Design review of a nanobody against a Variovorax KTSC domain protein

The site on this KTSC domain-containing protein from Variovorax posed a mixed chemical problem. Its strands and loops presented aliphatic side chains and prolines among charged residues and exposed backbone, so a binder had to cover nonpolar surface without leaving polar groups buried and unpaired. All structures and binding effects described here came from computational prediction, and none from laboratory measurement.

Target sequence: MNTYRTLNQATGVARTLSAQDRTVIVYRTSDERYVTASPKDPVLGTIEGVYRNGYAVRTVLTRG

Starting nanobody (VHH) sequence: QVQLVESGGGLVQPGGSLRLSCAASGFTSDDYQDTWVRQAPGKGPEWIATILSDGRTYYADSTKGRFTISRDNAKNTLYLQMTSLKPEDTALYYCARLDYDPYTGGLSKYRGPGTQVTVSS

Co-folded model of the target and the binder:
């Protein structure tokens, strides 16, 4: 199971799964669930965070 | 110097159509996903559609059948074709790219500033 009711649950799991240089994405679905996914999985929601080795990966806001 | 820049928003009557564009520049990875997301004032972001680098597409139920994501690789441009627009589609629409580097295992998330779509009589 990789779907969780709260962001805190999904984030906690994602930090743990991101051990050993793994990258884990947390995204929110339209029905307000949170999914942990690998970079090879399609992201079918809005990204809440990206984690590697237990730490958040920075997001870059691009302005044109 | 990576950039994502949206355009094509505006005021449109209910039942109308718009095509949004998102020009991508400076990206070098072959491993990425592109998405459209919208956000109405006072609401959280709502995922609309995803297109993978291999061309597979996925759609949110709220806009399925009315909105189409596509990409022109020669122009480095992502599109959202919107039809049968409704007042509830009024939002800021922005594109995002999730860029994965399989050699380093790094992942970068980029998004543009957005383009406003207003559907009103």
């Amino acid at each position: 199971m990789n779907t969780y009711r709260t962001l805190n649950q999904a984030t906690g799991v994602a930090r743990t799964l991101s051990a050993q240089d793994r990258t884990v994405i947390v995204y929110r679905t339209s029905d307000e669930r949170y999914v942990t996914a690998s970079p090879k999985d399609p992201v079918l929601g809005t990204i809440e965070g990206v984690y590697r080795n237990g730490y958040a990966v920075r997001t870059v806001l691009t302005r044109g | 110097q990576v950039q994502l820049v949206e355009s094509g928003g505006g005021l449109v009557q209910p039942g109308g159509s718009l095509r949004l564009s998102c020009a991508a520049s400076g990206f070098t990875s072959d491993d990425y996903q592109d998405t459209w997301v919208r956000q109405a004032p006072g609401k959280g972001p709502e995922w609309i559609a995803t297109i993978l680098s291999d061309g597979r597409t996925y759609y949110a139920d709220s806009t399925k059948g009315r909105f189409t994501i596509s990409r022109d690789n020669a122009k480095n441009t992502l599109y959202l074709q919107m039809t049968s627009l409704k007042p509830e589609d009024t939002a800021l629409y922005y594109c995002a790219r999730l860029d994965y580097d399989p050699y380093t295992g790094g992942l970068s998330k980029y998004r543009g500033p957005g383009t406003q779509v207003t559907v009103s009589s």

Residues are numbered sequentially along each chain, with no antibody numbering scheme, and all mutations are in the binder. In the starting model, the binder's CDR1, CDR2 and nearby framework met the target loop around Pro42 and Val43. CDR3 lay across target Thr23, Ile25, Ile47 and Val50, and the chain then paired backbone to backbone with target Val60 and Thr62. Each candidate was compared with its parent, the best design at that point.

The Leu52Ile + Tyr110Trp variant was predicted to bind about as well as the starting design, which remained the parent. In CDR2, isoleucine rested on target Pro42 as leucine had. In CDR3, the larger tryptophan reached target Thr62 as well as Val60, but the pair brought no net benefit.

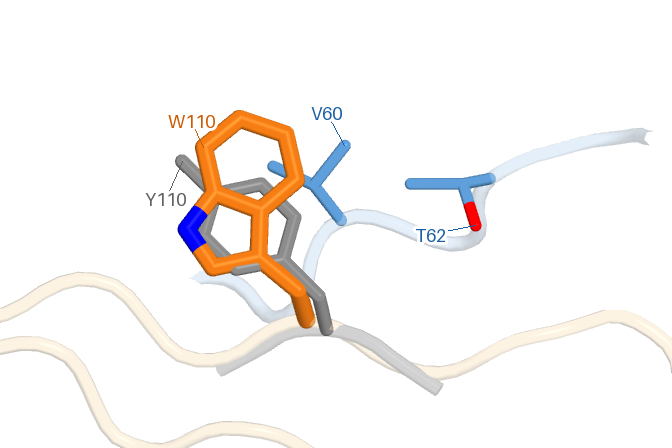
Tyr110Trp is shown with the old side chain in gray, the new one in orange, and target Val60 and Thr62 in blue. Dashes in these pictures mark polar contacts in a single prediction; some don't hold up in repeat predictions, and the text doesn't count them.

Carrying Leu52Asn + Gly106Ser, the binder formed a modelled interaction that matched the parent's, and neither mutation was kept. Asparagine still lay against target Pro42, while serine in CDR3 turned a glancing contact with target Arg52 into a hydrogen bond. Such a bond may gain little when both partners could otherwise bond to water.

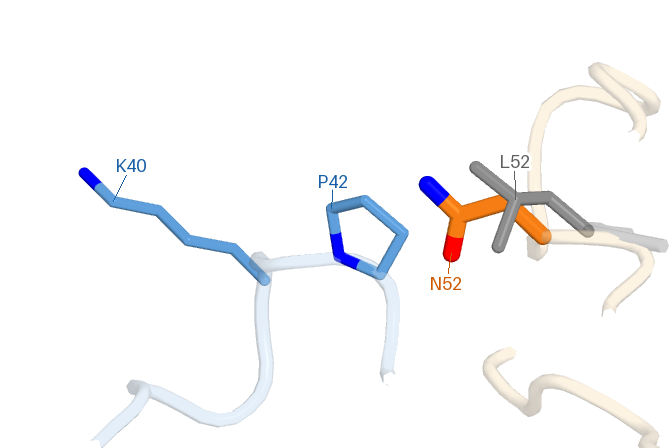
Leu52Asn is shown beside target Lys40 and Pro42.

Once Gln33Met + Leu98Trp was introduced, the binder was expected to grip far more loosely, and the candidate was dropped. In the parent, Gln33 in CDR1 hydrogen-bonded to the backbone of target Asp41 and Val43, and Leu98 in CDR3 touched target Ile47. The candidate could not be placed reliably on the target, so lost hydrogen bonding and crowding by tryptophan were only possible explanations.

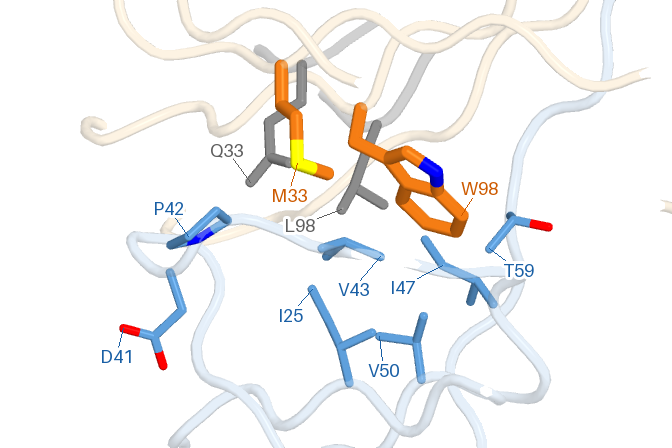
Gln33Met + Leu98Trp is shown among target residues including Ile25, Asp41, Val43 and Ile47.

The Ser108Ile + Lys109Tyr variant bound better in the prediction and became the parent. In CDR3, Ile108 brushed target Arg58 and Val60, where serine had made no lasting contact. Tyr109 kept lysine's packing against target Ile47 and Thr59 and its backbone bond to Val60. Removing a charge from a largely nonpolar patch may have helped, although the two mutations were not separated.

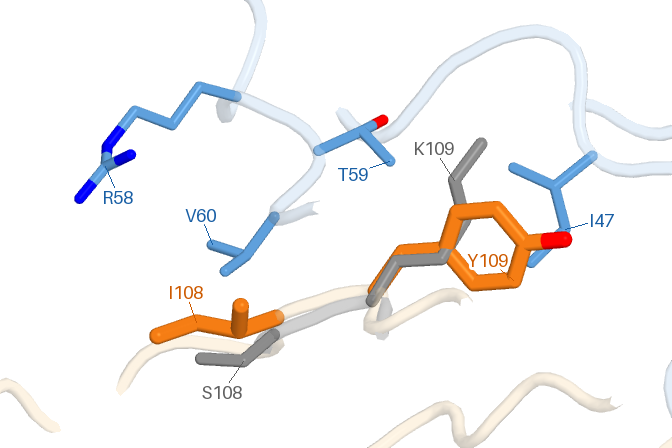
Ser108Ile + Lys109Tyr is shown with target Ile47, Arg58, Thr59 and Val60.

With Leu52Trp + Ile108Trp, the computed interaction was far weaker than the parent's, and both were discarded. Trp52 spread beyond target Pro42 onto Lys40 and Asp41, Trp108 settled against target Val60, and binder Thr104 lost its backbone hydrogen bond to target Arg52. Either bulky ring might have disturbed the fit despite touching more of the target.

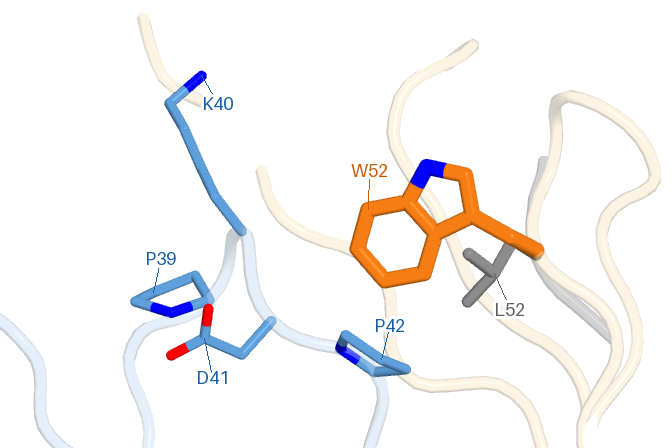
Leu52Trp is shown against target Pro39, Lys40, Asp41 and Pro42.

After Gln33Arg + Tyr110Val, the predicted grip was far looser, so the parent stood. Arginine bonded to the backbone of target Pro39 and Asp41 but gave up glutamine's bond to Val43 and its packing on that loop. Val110 kept target Val60 but lost Thr62, which tyrosine reached in this parent. Either loss could have contributed.

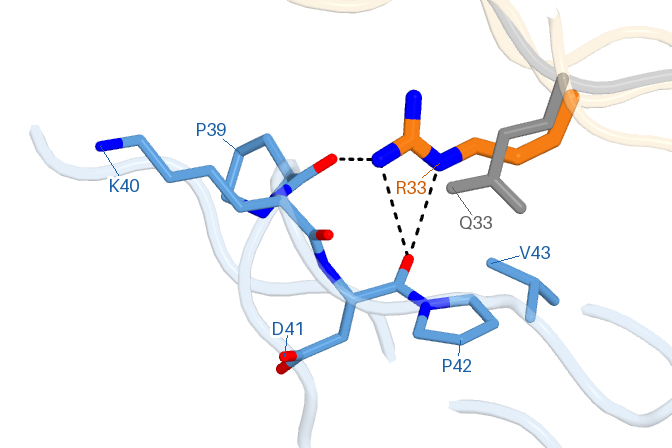
Gln33Arg is shown along the target loop from Pro39 to Val43.

The Tyr109Ile variant was predicted to bind better and was carried forward. Isoleucine kept the contact with target Ile47 and lay against Val60 in place of Thr59, while its backbone bonding moved from target Val60 to Thr59 and Leu61. Binder Gln33 also gained a bond to the backbone of target Pro39, although some contacts near the target's C-terminus were lost. A compact, branched side chain probably suited this aliphatic surface better than a phenol ring.

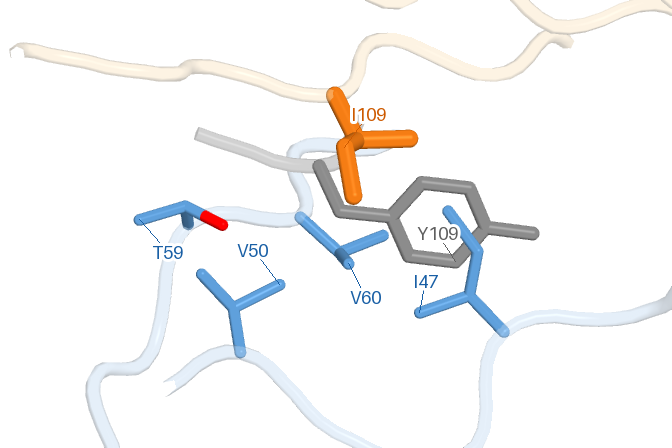
Tyr109Ile is shown with target Ile47, Val50, Thr59 and Val60.

Carrying Ser53Tyr + Leu107Phe, the binder formed a stronger modelled interaction, and this candidate became the parent. Position 53 in CDR2 had no persistent target contact before or after. In CDR3, Leu107 had covered target Thr23, Ile25 and Val50, whereas phenylalanine lay on Thr23 and Pro39. Binder Leu98 now also reached target Pro39, and binder Ile109 reached target Val50. Aromatic rings often stack well on proline, which offered a plausible explanation without excluding an indirect effect of Tyr53.

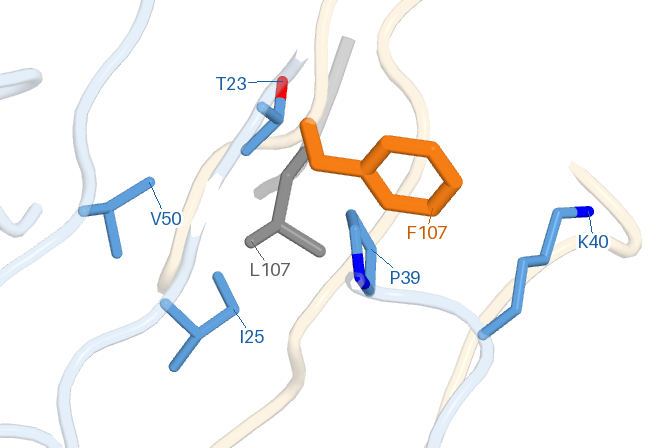
Leu107Phe is shown with target Thr23, Ile25, Pro39, Lys40 and Val50.

Once Phe107Ile was made, the binder was expected to hold the target far more loosely, and phenylalanine stayed. Isoleucine touched target Ile25 and Val50 in addition to Thr23 and Pro39, but binder Leu98 lost its packing against target Ile25 and Pro39. This single mutation suggested that the ring mattered, perhaps both for its flat face and for how it let neighboring side chains settle.

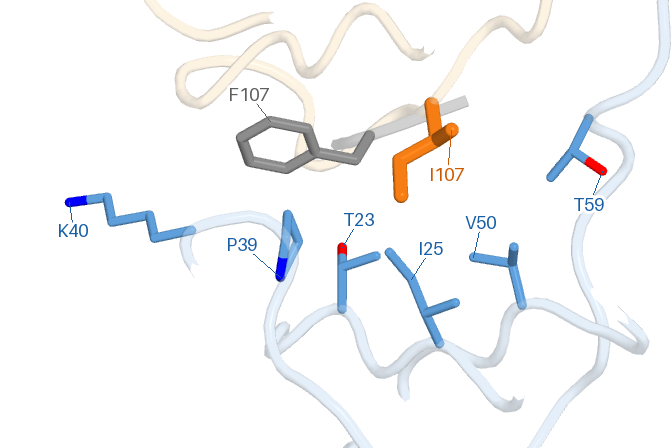
Phe107Ile is shown among target residues including Thr23, Ile25, Pro39 and Val50.

The Gln33Leu variant bound far worse in the model and was rejected. Leucine preserved the packing against target Val43, but its side chain could not replace the hydrogen bonds to the backbone of target Pro39, Asp41 and Val43. With no accompanying mutation, this pointed to the glutamine amide as an anchor for that loop.

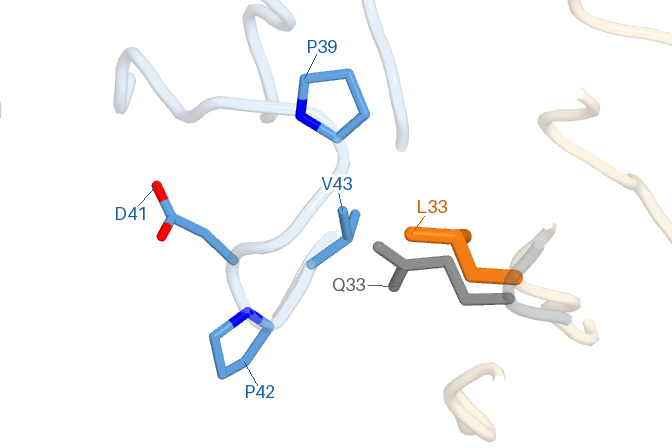
Gln33Leu is shown with target Pro39, Asp41, Pro42 and Val43.

With Thr104Ser, the predicted interaction was about as strong as the parent's, and threonine was retained. The backbone hydrogen bond from this CDR3 position to target Arg52 faded to a marginal contact, which suggested that the bond contributed little.

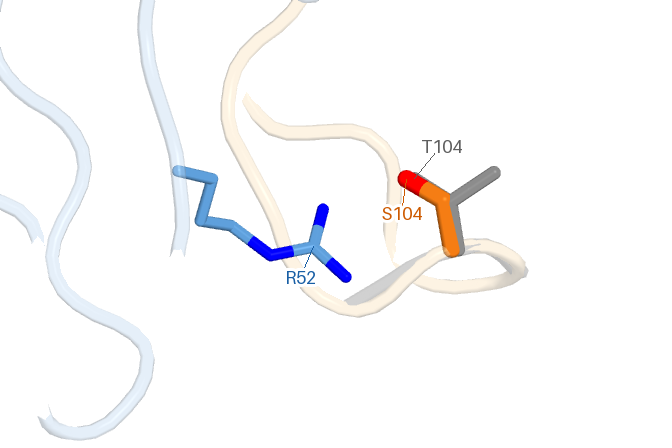
Thr104Ser is shown beside target Arg52.

After Leu98Tyr, the computed grip was looser, and the parent was unchanged. Leucine had rested on target Ile25 and Pro39, whereas tyrosine lay on Val43 and Ile47. A salt bridge between binder Asp31 and target Lys40 disappeared, as did the bond from binder Gln33 to target Pro39. The longer side chain may have fitted poorly enough to disturb CDR1.

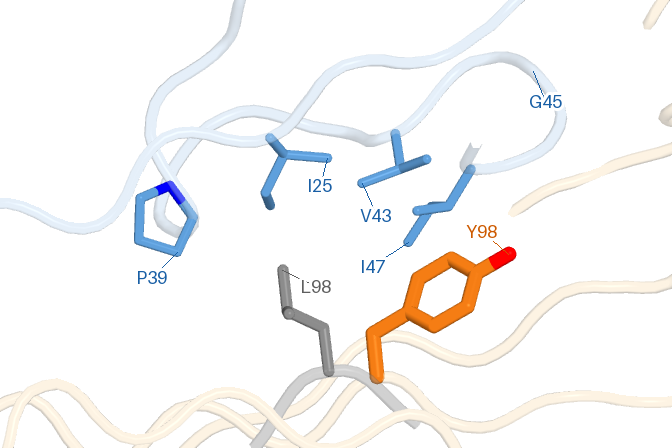
Leu98Tyr is shown with target Ile25, Pro39, Val43, Gly45 and Ile47.

The Asp31Tyr + Thr50Val variant was predicted to bind worse and was set aside. Tyr31 in CDR1 lost the salt bridge to target Lys40 and found no stable replacement. Val50 in CDR2, similar to threonine in shape but lacking its hydroxyl, lost the bond to the backbone of target Val43 and only grazed Val43 and Leu44. Each mutation removed a polar interaction, so the cost could not be assigned to one.

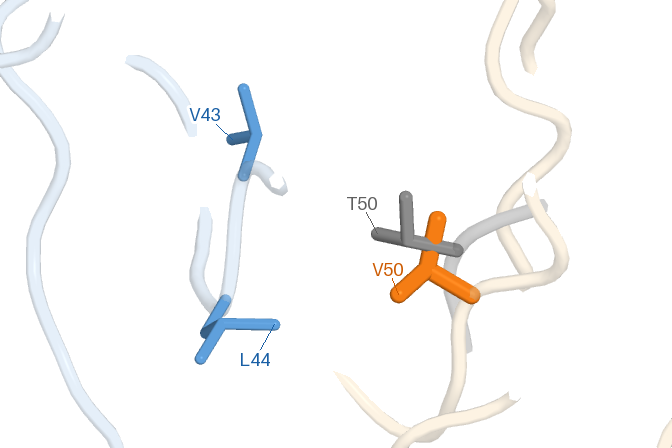
Thr50Val is shown beside target Val43 and Leu44.

Carrying Phe107Leu + Ile109Leu, the binder made a far weaker modelled interaction, and neither mutation was adopted. Leu107 left target Pro39 for Ile25 and Val50, while Leu109 lost target Val50 but kept its other contacts. Binder Gln33 and Leu98 also let go of target Pro39. This fitted a role for the ring at 107, though altered branching at 109 might have added to the loss.

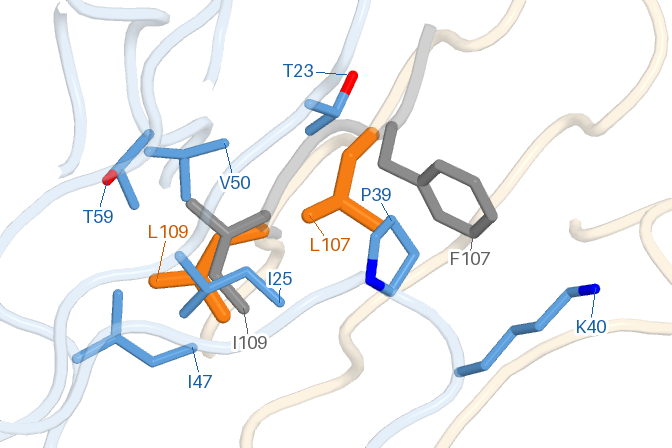
Phe107Leu + Ile109Leu is shown among target residues including Ile25, Pro39, Ile47 and Val50.

Once Asp31Gln + Gln33Phe was introduced, the expected grip was far looser, and the candidate was dropped. Neutral Gln31 no longer engaged target Lys40. Phe33 lay against target Ile25 and Val43 but made none of glutamine's hydrogen bonds. Added nonpolar contact apparently could not make up for the missing polar interactions.

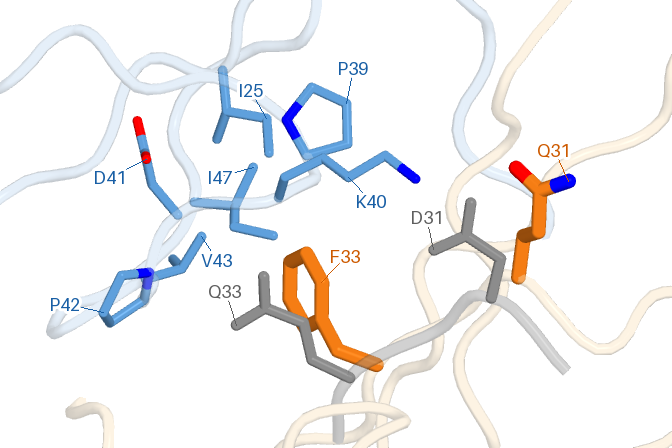
Asp31Gln + Gln33Phe is shown with target Ile25, Ile47 and the loop from Pro39 to Val43.

The Leu52Phe + Tyr58Val variant bound far worse in the prediction and was not kept. Phe52 extended from target Pro42 onto Lys40 and Asp41, as tryptophan had. Val58, also in CDR2, retained target Leu44 but lost tyrosine's contact with Pro42. Crowding the loop's charged residues, uncovering its proline, or both could have been responsible.

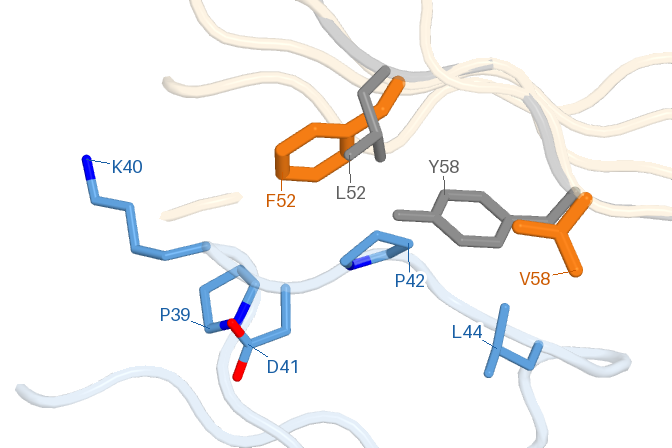
Leu52Phe + Tyr58Val is shown with target Pro39, Lys40, Asp41, Pro42 and Leu44.

With Thr104Ile + Phe107Leu, the computed interaction was far weaker, and the parent stood. Ile104 lost contact with target Arg52, and Leu107 exchanged target Thr23 and Pro39 for Ile25 and Val50. Because serine at 104 had given up the same hydrogen bond without evident cost, the missing ring seemed the likelier cause, although isoleucine at 104 was never tried alone.

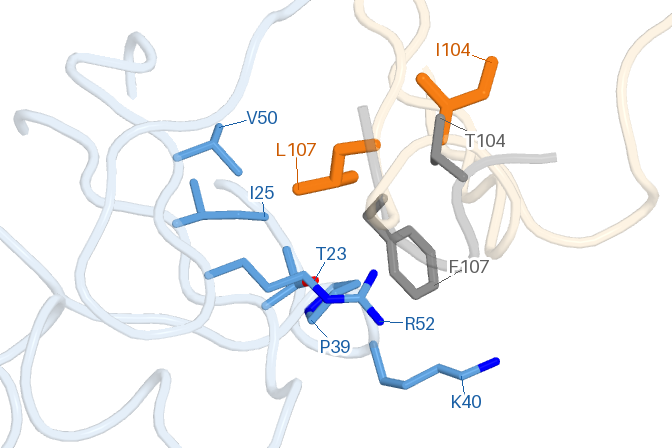
Thr104Ile + Phe107Leu is shown among target residues including Thr23, Ile25, Pro39, Val50 and Arg52.

After Ile108Val, the binder was expected to grip about as tightly as the parent, which kept its isoleucine. Both side chains only skimmed target Val57, Arg58 and Val60, consistent with a peripheral position where slight shortening mattered little.

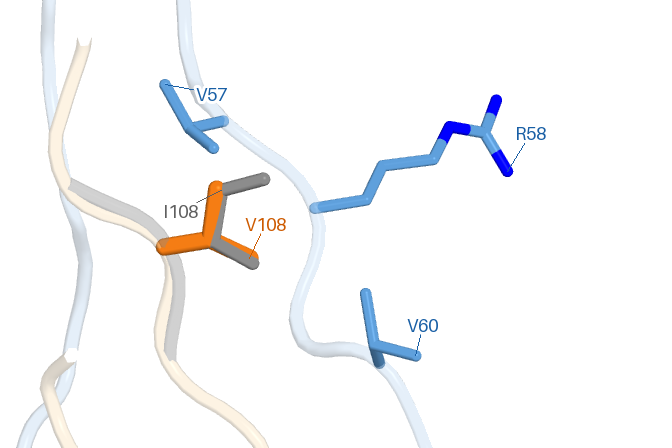
Ile108Val is shown beside target Val57, Arg58 and Val60.

The Tyr58Ala + Tyr110Met variant was predicted to bind worse, and both tyrosines stayed. Ala58 lost target Pro42 and scarcely reached Leu44, while Met110 held target Val60 but lost Thr62. Reduced packing at either position could have explained the result.

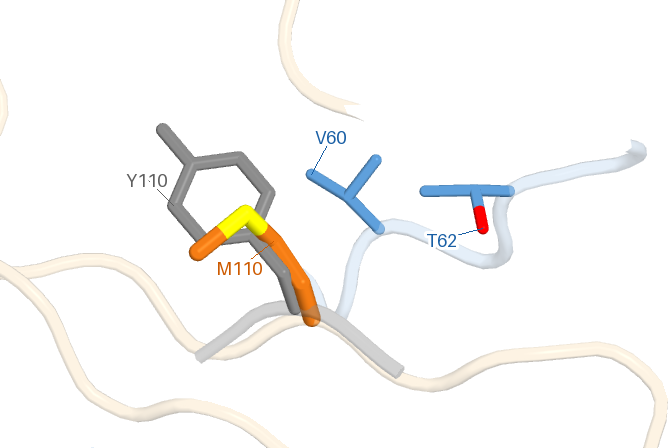
Tyr110Met is shown beside target Val60 and Thr62.

The best design overall was the starting nanobody with Ser53Tyr + Leu107Phe + Ser108Ile + Lys109Ile. It was predicted to bind far better than the start, and its interface was modelled with confidence.

Final sequence: QVQLVESGGGLVQPGGSLRLSCAASGFTSDDYQDTWVRQAPGKGPEWIATILYDGRTYYADSTKGRFTISRDNAKNTLYLQMTSLKPEDTALYYCARLDYDPYTGGFIIYRGPGTQVTVSS

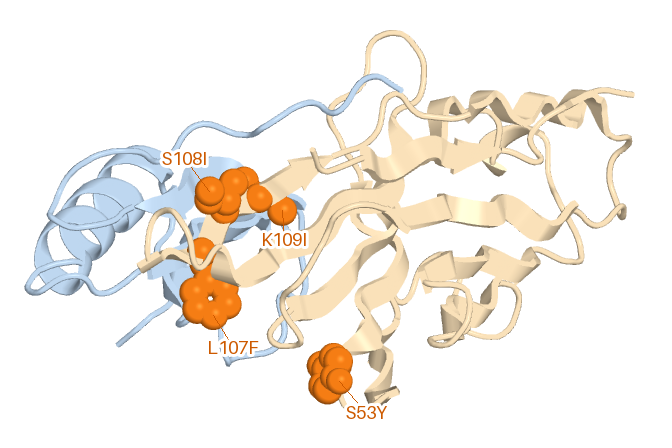
The whole final complex is shown with the target in pale blue, the binder in pale orange, and side chains that differ from the start as orange spheres.

Along the target loop from Pro39 to Leu44, the predictions favored well-placed polar groups. The clearest was binder Gln33, whose amide bonded to the loop backbone. Every candidate that replaced it fared far worse, including the one with leucine alone. Binder Asp31 facing target Lys40, Thr50 bonding to target Val43, and Tyr58 covering target Pro42 and Leu44 also looked worth keeping, though that evidence came only from paired mutations.

In CDR3, the predictions favored nonpolar side chains of particular shapes: an aromatic ring at 107 against target Thr23 and Pro39, leucine over tyrosine at 98 against target Ile25 and Pro39, and isoleucine at 109 against target Ile47, Val50 and Thr59. In the best design, the backbones of binder Ile109 and Arg111 paired with the target's C-terminal segment, and binder Tyr110 lay over target Val60 and Thr62. An aromatic residue appeared the safer choice at 110, again on paired evidence.

The models tolerated serine at binder positions 104 and 106, valine at 108, and isoleucine or asparagine at 52. They argued against replacing the amide at 33 or exchanging the ring at 107 for an aliphatic chain and, less conclusively, against large aromatics at 52 and small side chains at 58. Several candidates reached additional target residues and still fared worse, so the predictions favored matching shape and satisfying the target's backbone over simply adding bulk.